# Side-chain substitutions in a minibinder against Halopelagius TrmB

A protein surface that mixes nonpolar, hydroxyl-bearing and charged side chains poses a double problem: a binder must shield the greasy groups from water without leaving the polar ones short of partners. The site considered here, on the sugar-specific transcriptional regulator TrmB from Halopelagius, is a largely helical surface of this kind. The binder is a 74-residue helical miniprotein.

Target sequence, possibly a single domain of the protein: MKSTQLTTENGTPEEQSPLSRDESLPSDLQSPRAKLVYLYLRQTEEESLEHLRTALDMKTITLYPVLGSLVEKGHVRSDGDRYVCR

Starting binder sequence: SRKLKDFSPVEMGMMMAILHYLSEKYGVPITFNSAKRFIKKNYEKVLEEVLNELEEEEDRRYARKFFEFVEEQN

In silico complex, binder last:
């Protein structure tokens, strides 16, 4: 009779990250375009849709849903045609 | 039975994207009712055009949901 030892998966709790400046992207941004728009707004803090379109060379059909996603996830606030990084 | 006011920010963003597309390409006024009428008259053509403009499958899913919402309106 063969015995098979069960391999237990031991997860070690990870310590908190180092205390250096935390400029990492929010972890729920999966699209490269969402990351790009967020990083741009993080740097500029606030921009109009038209400036975002021009600066990032994105079509409005792409940019509107990306901005909507950032607002829905709480990373950006909408104020008319302007968007503000939170 | 959903209403426009119940749209999430992503759903609203997709609606605005489509409204602006129709305005730029066909001169349709940027209003839901004008977009709805144009979409109902040109459903298959416009849906295919919008889907071809979108690069992400998630965005295509939201676009289809918007077109279905429009089809359900009177």
């Amino acid at each position: 009779m063969k015995s098979t030892q069960l391999t237990t998966e031991n997860g070690t709790p990870e310590e908190q990250s180092p205390l250096s400046r935390d400029e990492s992207l929010p972890s729920d941004l999966q699209s490269p375009r969402a990351k790009l728009v967020y990083l741009y707004l993080r740097q500029t803090e606030e921009e109009s849709l038209e400036h975002l379109r021009t600066a990032l060379d994105m079509k409005t059909i792409t940019l509107y849903p990306v901005l909507g996603s950032l607002v829905e996830k709480g990373h950006v606030r909408s104020d008319g045609d302007r968007y503000v990084c939170r | 039975s959903r209403k426009l006011k119940d749209f999430s920010p992503v759903e609203m963003g997709m609606m605005m994207a489509i409204l602006h597309y129709l305005s730029e390409k066909y001169g349709v006024p940027i209003t839901f009712n004008s977009a709805k009428r144009f979409i109902k008259k040109n459903y298959e053509k416009v849906l295919e055009e919008v889907l071809n403009e979108l690069e992400e499958e998630e965005d295509r899913r939201y676009a289809r949901k918007f077109f279905e919402f429009v089809e359900e309106q009177n």

All structures and binding effects described here are computed, and none is measured in a laboratory. Each trial modifies the baseline, meaning the best design so far, and is compared with it.

## Trial 1: Y21→I

Isoleucine replaces Y21 in helix 1 of the starting binder, which has no reliable placement on the target and hence no assignable contacts. The variant ranks worse. Its placement is also uncertain, so contacts cannot explain the result.

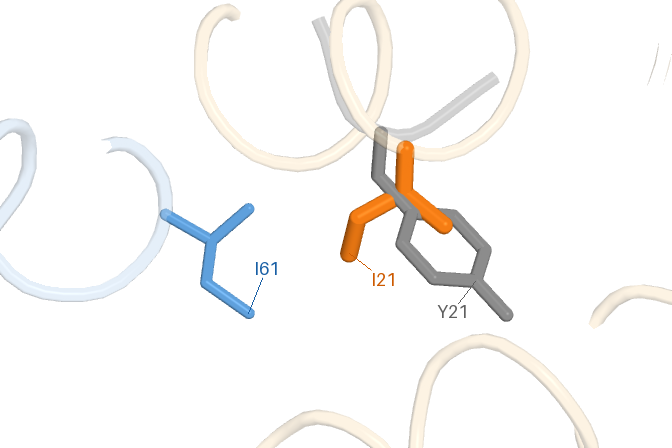
Binder Y21→I near target I61, with the old side chain in gray, the new one in orange and the target residue in blue. Each close-up shows one of several predicted models, with close polar atoms joined by dashes; a bond that most other predictions lack is treated as absent in the text.

## Trial 2: V10→A

Binder V10, also in helix 1 and without a defined partner, is trimmed to alanine. Predicted affinity rises sharply, and this design becomes the baseline. The binder now adopts a well-defined position, with A10 resting against target E72 and forming a backbone hydrogen bond to it. The smaller side chain probably lets the backbone approach, and alanine's preference for helices may also help.

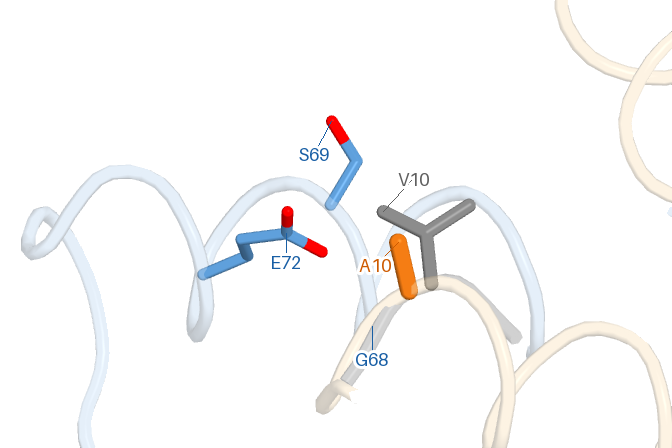
Binder V10→A beside target G68, S69 and E72.

## Trial 3: A10→F and V50→I

Binder A10, the partner of target E72, becomes phenylalanine, while V50 in helix 2, which grazes target I61, becomes isoleucine. The pair comes out far behind in the prediction, and the binder loses its defined position. A ring too bulky for position 10 would fit alanine's advantage over valine, although V50→I may contribute.

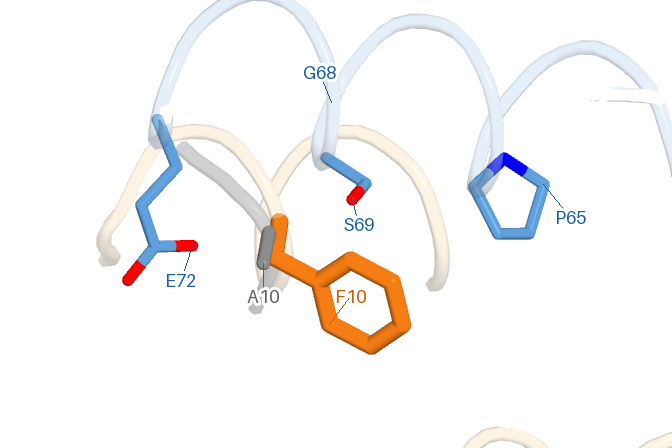
Binder A10→F with target P65, G68, S69 and E72.

## Trial 4: E53→D and E55→R

In helix 2, binder E53 forms a salt bridge with target K59 and lies against I61, while binder E55, in the following loop, pairs with target R33. They become aspartate and arginine, respectively. Predicted affinity falls steeply, and no dependable complex emerges. Aspartate may be too short to reach the lysine, and arginine may repel R33, but the two effects cannot be separated.

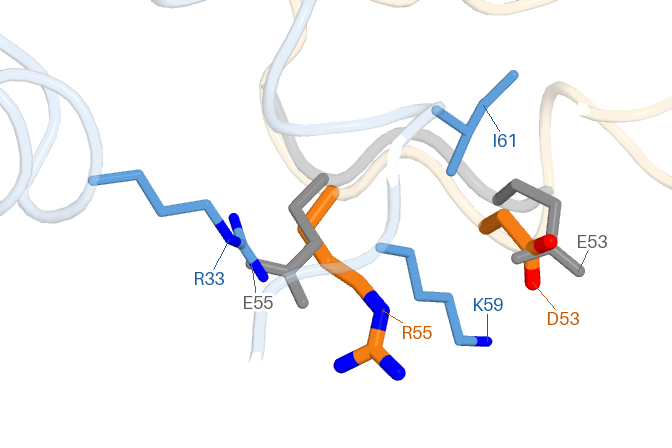
Binder E53→D and E55→R with target R33, K59 and I61.

## Trial 5: E56→D

The binder's loop residue E56, which sits against target S31, is shortened to aspartate. This design ranks worse. D56 keeps the charge but only brushes S31, suggesting that reach matters for the loop as it lies in this baseline.

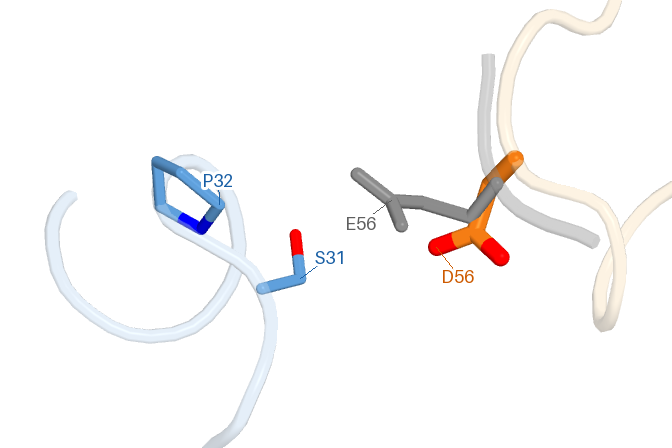
Binder E56→D next to target S31 and P32.

## Trial 6: G13→L

Leucine takes the place of binder G13, a helix 1 residue in faint contact with target Y64 and P65. The result is a large fall in predicted affinity, with no settled binding arrangement. The helix probably passes too close to the target here to accommodate a large side chain.

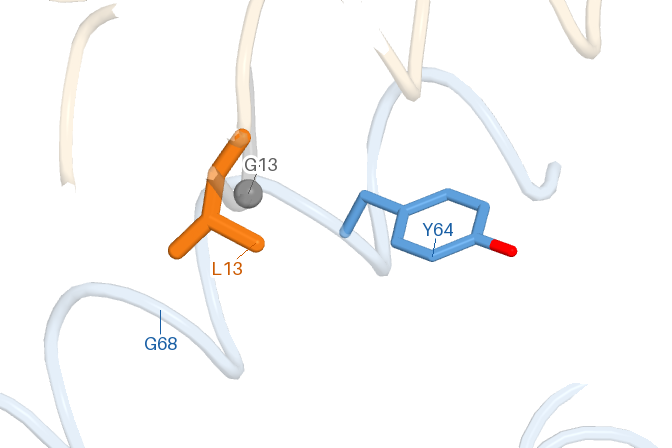
Binder G13→L with target Y64 and G68.

## Trial 7: E58→L

Binder E58, in helix 3, has no consistent partner on the target and is changed to leucine. The variant ranks far worse and cannot be placed reliably. Direct contacts do not account for this, though the acid might support the binder's own fold or contribute longer-range attraction.

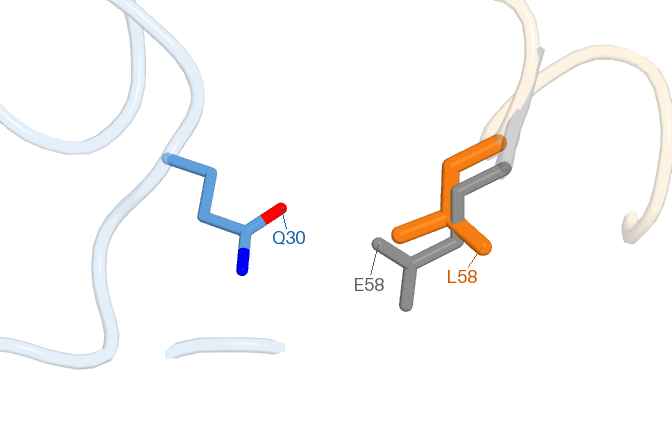
Binder E58→L shown with target Q30.

## Trial 8: M14→L and E58→Q

Binder M14, which leans on target P65 from helix 1, becomes leucine, and E58, lacking a regular target contact, becomes glutamine. In the prediction, the combination comes out far behind, and its docking is uncertain. Branched leucine may fit the proline ring less well than flexible methionine. However, position 58 has already proved sensitive by itself, so either substitution could be responsible.

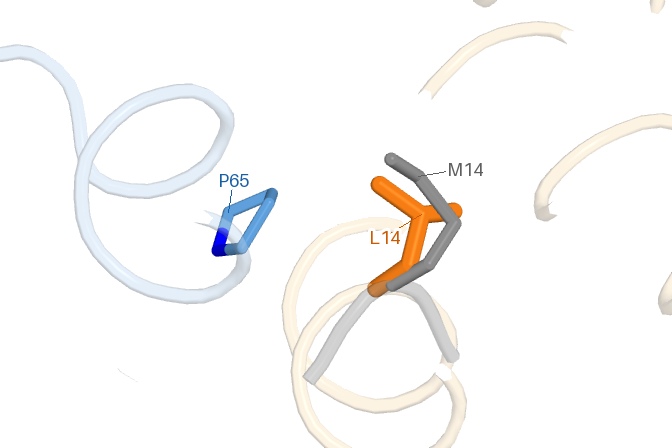
Binder M14→L beside target P65.

## Trial 9: E53→I

Isoleucine replaces binder E53, which engages both K59 and I61 of the target. Predicted affinity drops by a wide margin. I53 still lies against I61, but the salt bridge is gone. Nonpolar contact alone therefore appears insufficient at a position where glutamate offers both a hydrocarbon stem and a charged tip.

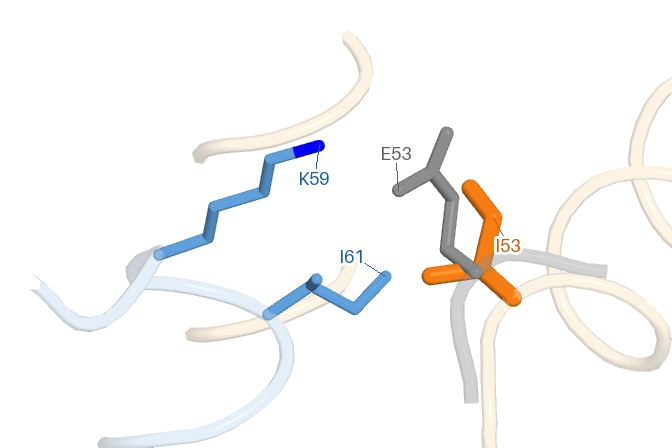
Binder E53→I with target K59 and I61.

## Trial 10: M14→K and E58→D

Binder M14, the neighbor of target P65, becomes lysine, while E58, with no lasting target contact, becomes aspartate. The design ranks far worse, leaving the complex poorly defined. Burying a charge against proline is likely to be costly, but the accompanying substitution again prevents a firm assignment.

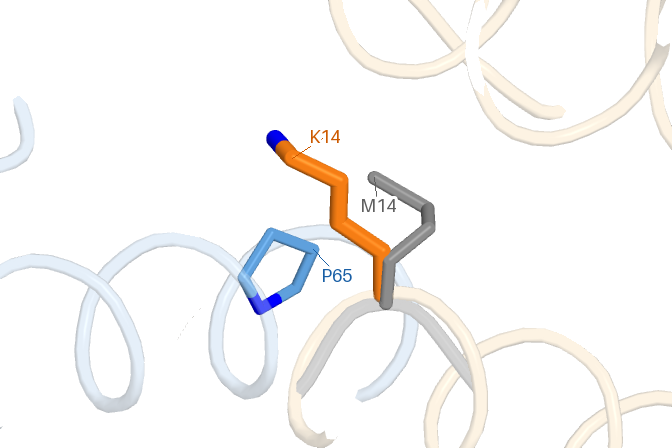
Binder M14→K beside target P65.

## Trial 11: E24→Q

In helix 1, binder E24 hydrogen-bonds to target T60 and is exchanged for its neutral counterpart, glutamine. Predicted affinity falls. Q24 retains only a glancing contact with T60, plausibly because an amide accepts a hydrogen bond from the hydroxyl less strongly than a carboxylate does.

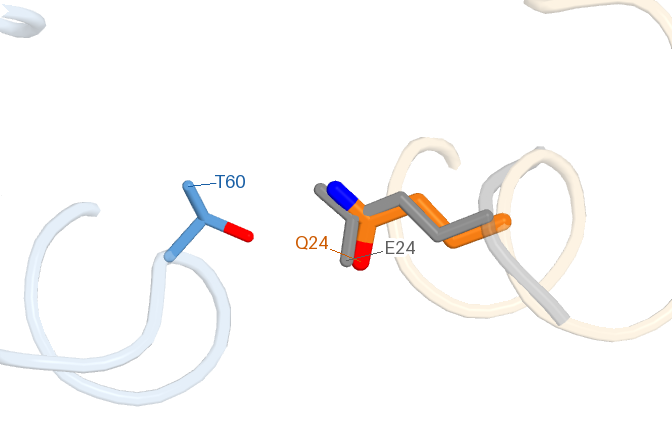
Binder E24→Q near target T60.

## Trial 12: L54→A

The binder's loop residue L54, nestled against target I61, is cut back to alanine. The variant finishes far behind the baseline in the prediction and has no clear position on the target. A methyl group probably cannot replace leucine's coverage of I61, and the loop may also lose support.

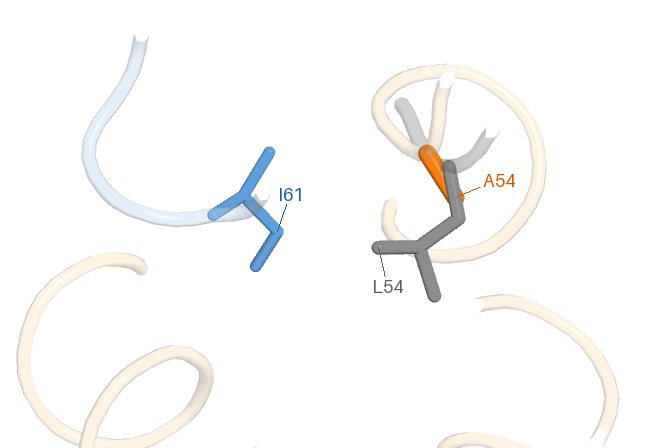
Binder L54→A near target I61.

## Trial 13: A17→G and Y62→N

Binder A17, in helix 1, presses against target I61 and P65, while binder Y62, in helix 3, skims target E72. They become glycine and asparagine, respectively. Predicted affinity rises greatly, and both substitutions join V10→A in the baseline.

G17 lightly touches target T60, I61 and Y64, N62 has no persistent target contact, and binder V50 now sits firmly against I61. Removing side-chain bulk may let the helices settle more snugly onto the target, but neither substitution is tested alone, so neither can take the credit.

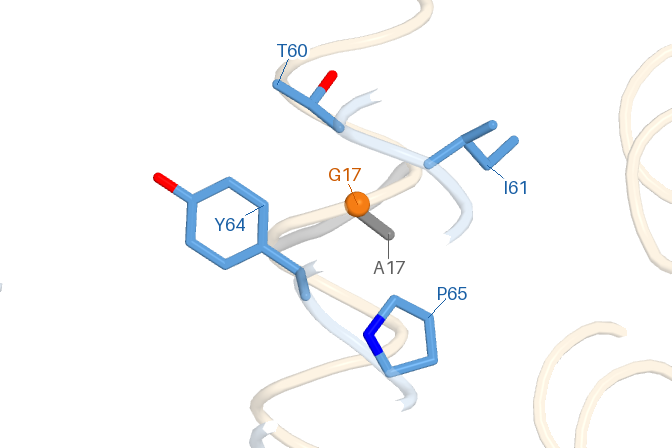
Binder A17→G with target T60, I61, Y64 and P65.

## Trial 14: E44→D and E56→D

Two binder glutamates become aspartate: E44 in helix 2, which has no regular target partner, and E56, which rests on target S31. The ranking is essentially unchanged, and the baseline is kept. D44 remains unengaged, and D56 maintains the S31 contact. Elsewhere, binder E58 gains a salt bridge to target K73 while binder V50 loses its hold on I61, shifts that may offset each other.

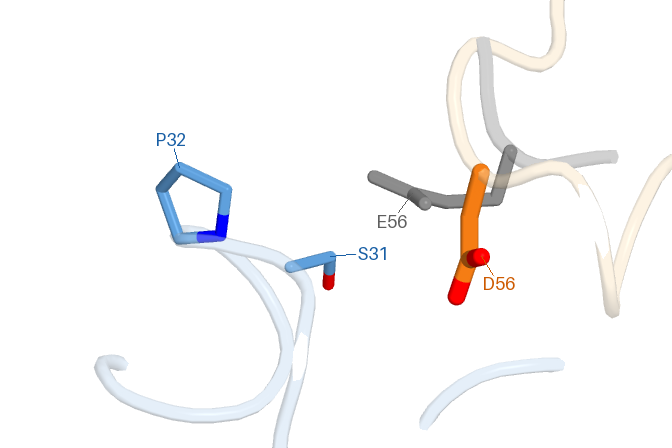
Binder E56→D with target S31 and P32.

## Trial 15: A10→V and H20→Y

Binder A10, which contacts and hydrogen-bonds to target E72, reverts to valine. Binder H20, which lies against target T60 and Y64 from helix 1 and hydrogen-bonds to the latter, becomes tyrosine. Together they rank far worse.

V10 touches target S69 and E72 without the backbone hydrogen bond, and Y20 keeps T60 but loses Y64. Binder P9 gains contact with target G68, whereas binder S8 loses its hydrogen bond to E72 and binder E56 leaves S31. The larger side chains may displace helix 1, consistent with the earlier results at position 10, though their separate shares are unknown.

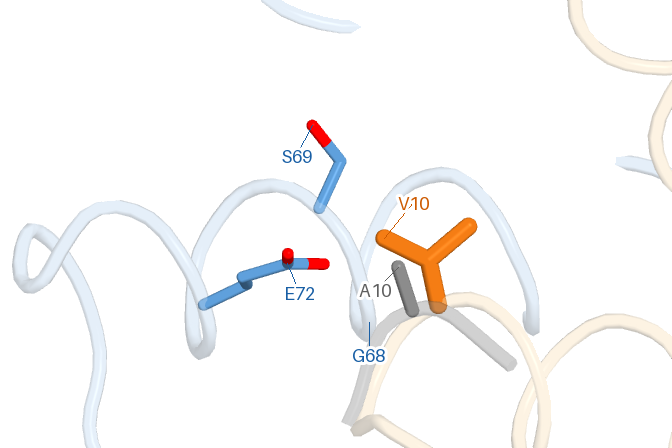
Binder A10→V beside target G68, S69 and E72.

## Trial 16: E56→D

Binder E56, in contact with target S31, becomes aspartate with no accompanying substitution. Predicted affinity stays about level, and the baseline stands. D56 preserves the S31 contact, binder E58 again pairs with target K73, and binder V50 again disengages from I61, so these shifts do not require E44→D. The contrast with trial 5 suggests that the baseline carrying G17 and N62 positions the loop where a shorter side chain suffices.

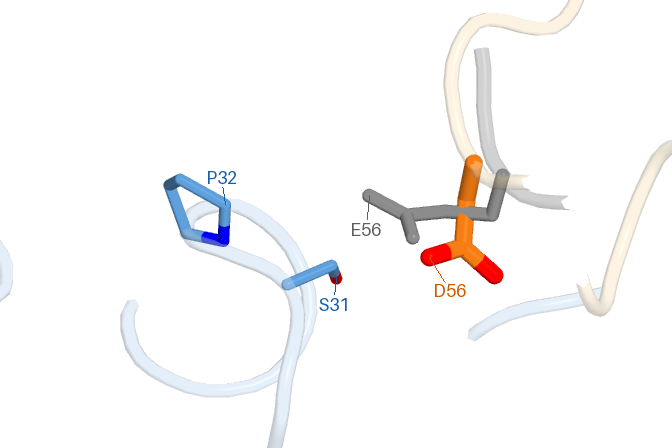
Binder E56→D alongside target S31 and P32.

## The design carrying V10→A, A17→G and Y62→N

The best design overall comes from trial 13. It ranks far better than the start, and its interface is predicted with confidence.

Final binder sequence: SRKLKDFSPAEMGMMMGILHYLSEKYGVPITFNSAKRFIKKNYEKVLEEVLNELEEEEDRRNARKFFEFVEEQN

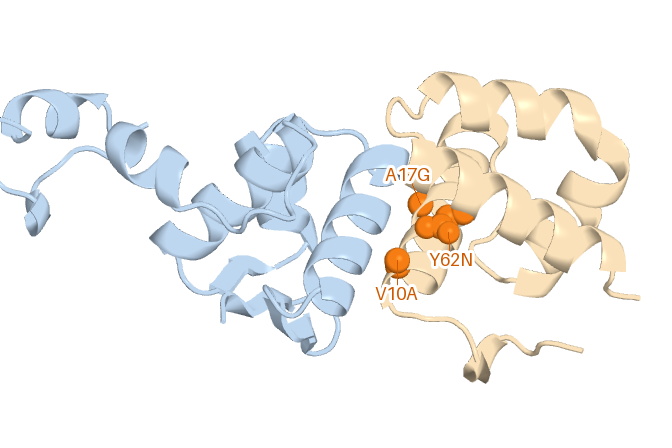
The whole final complex, with the target in pale blue, the binder in pale orange and the side chains that differ from the start as orange spheres.

The predictions favor a binder whose first helix carries small residues where it passes closest to the target: alanine at 10, glycine at 13 and, in combination with N62, glycine at 17. Larger side chains surround them, with binder M14 on target P65, M16 on Y64, Y21 on I61, and H20 across T60 and Y64. Hydrogen bonds secure both ends of this stretch. Binder S8 and A10 bond to target E72, with P9 lying against V71 and E72, while binder H20 and E24 bond to target Y64 and T60, respectively.

In helix 2 and the following loop, the predictions favor glutamates facing the target's basic residues, binder E53 with K59 and E55 with R33. They also favor nonpolar bulk near target I61, which binder V50 contacts in the final design and L54 contacts in the preceding baseline. Binder position 56 meets target S31 and, in the final design, tolerates either acid.

The substitutions to avoid, by these predictions, are those that add bulk at 10 or 13, remove the charge at 24 or 53, or shrink L54. M14, H20 and E55 are safest retained, although their replacements are tested only in pairs. E58 also deserves caution, since replacing it with leucine sharply lowers predicted affinity even in a baseline where it has no consistent contact with the target.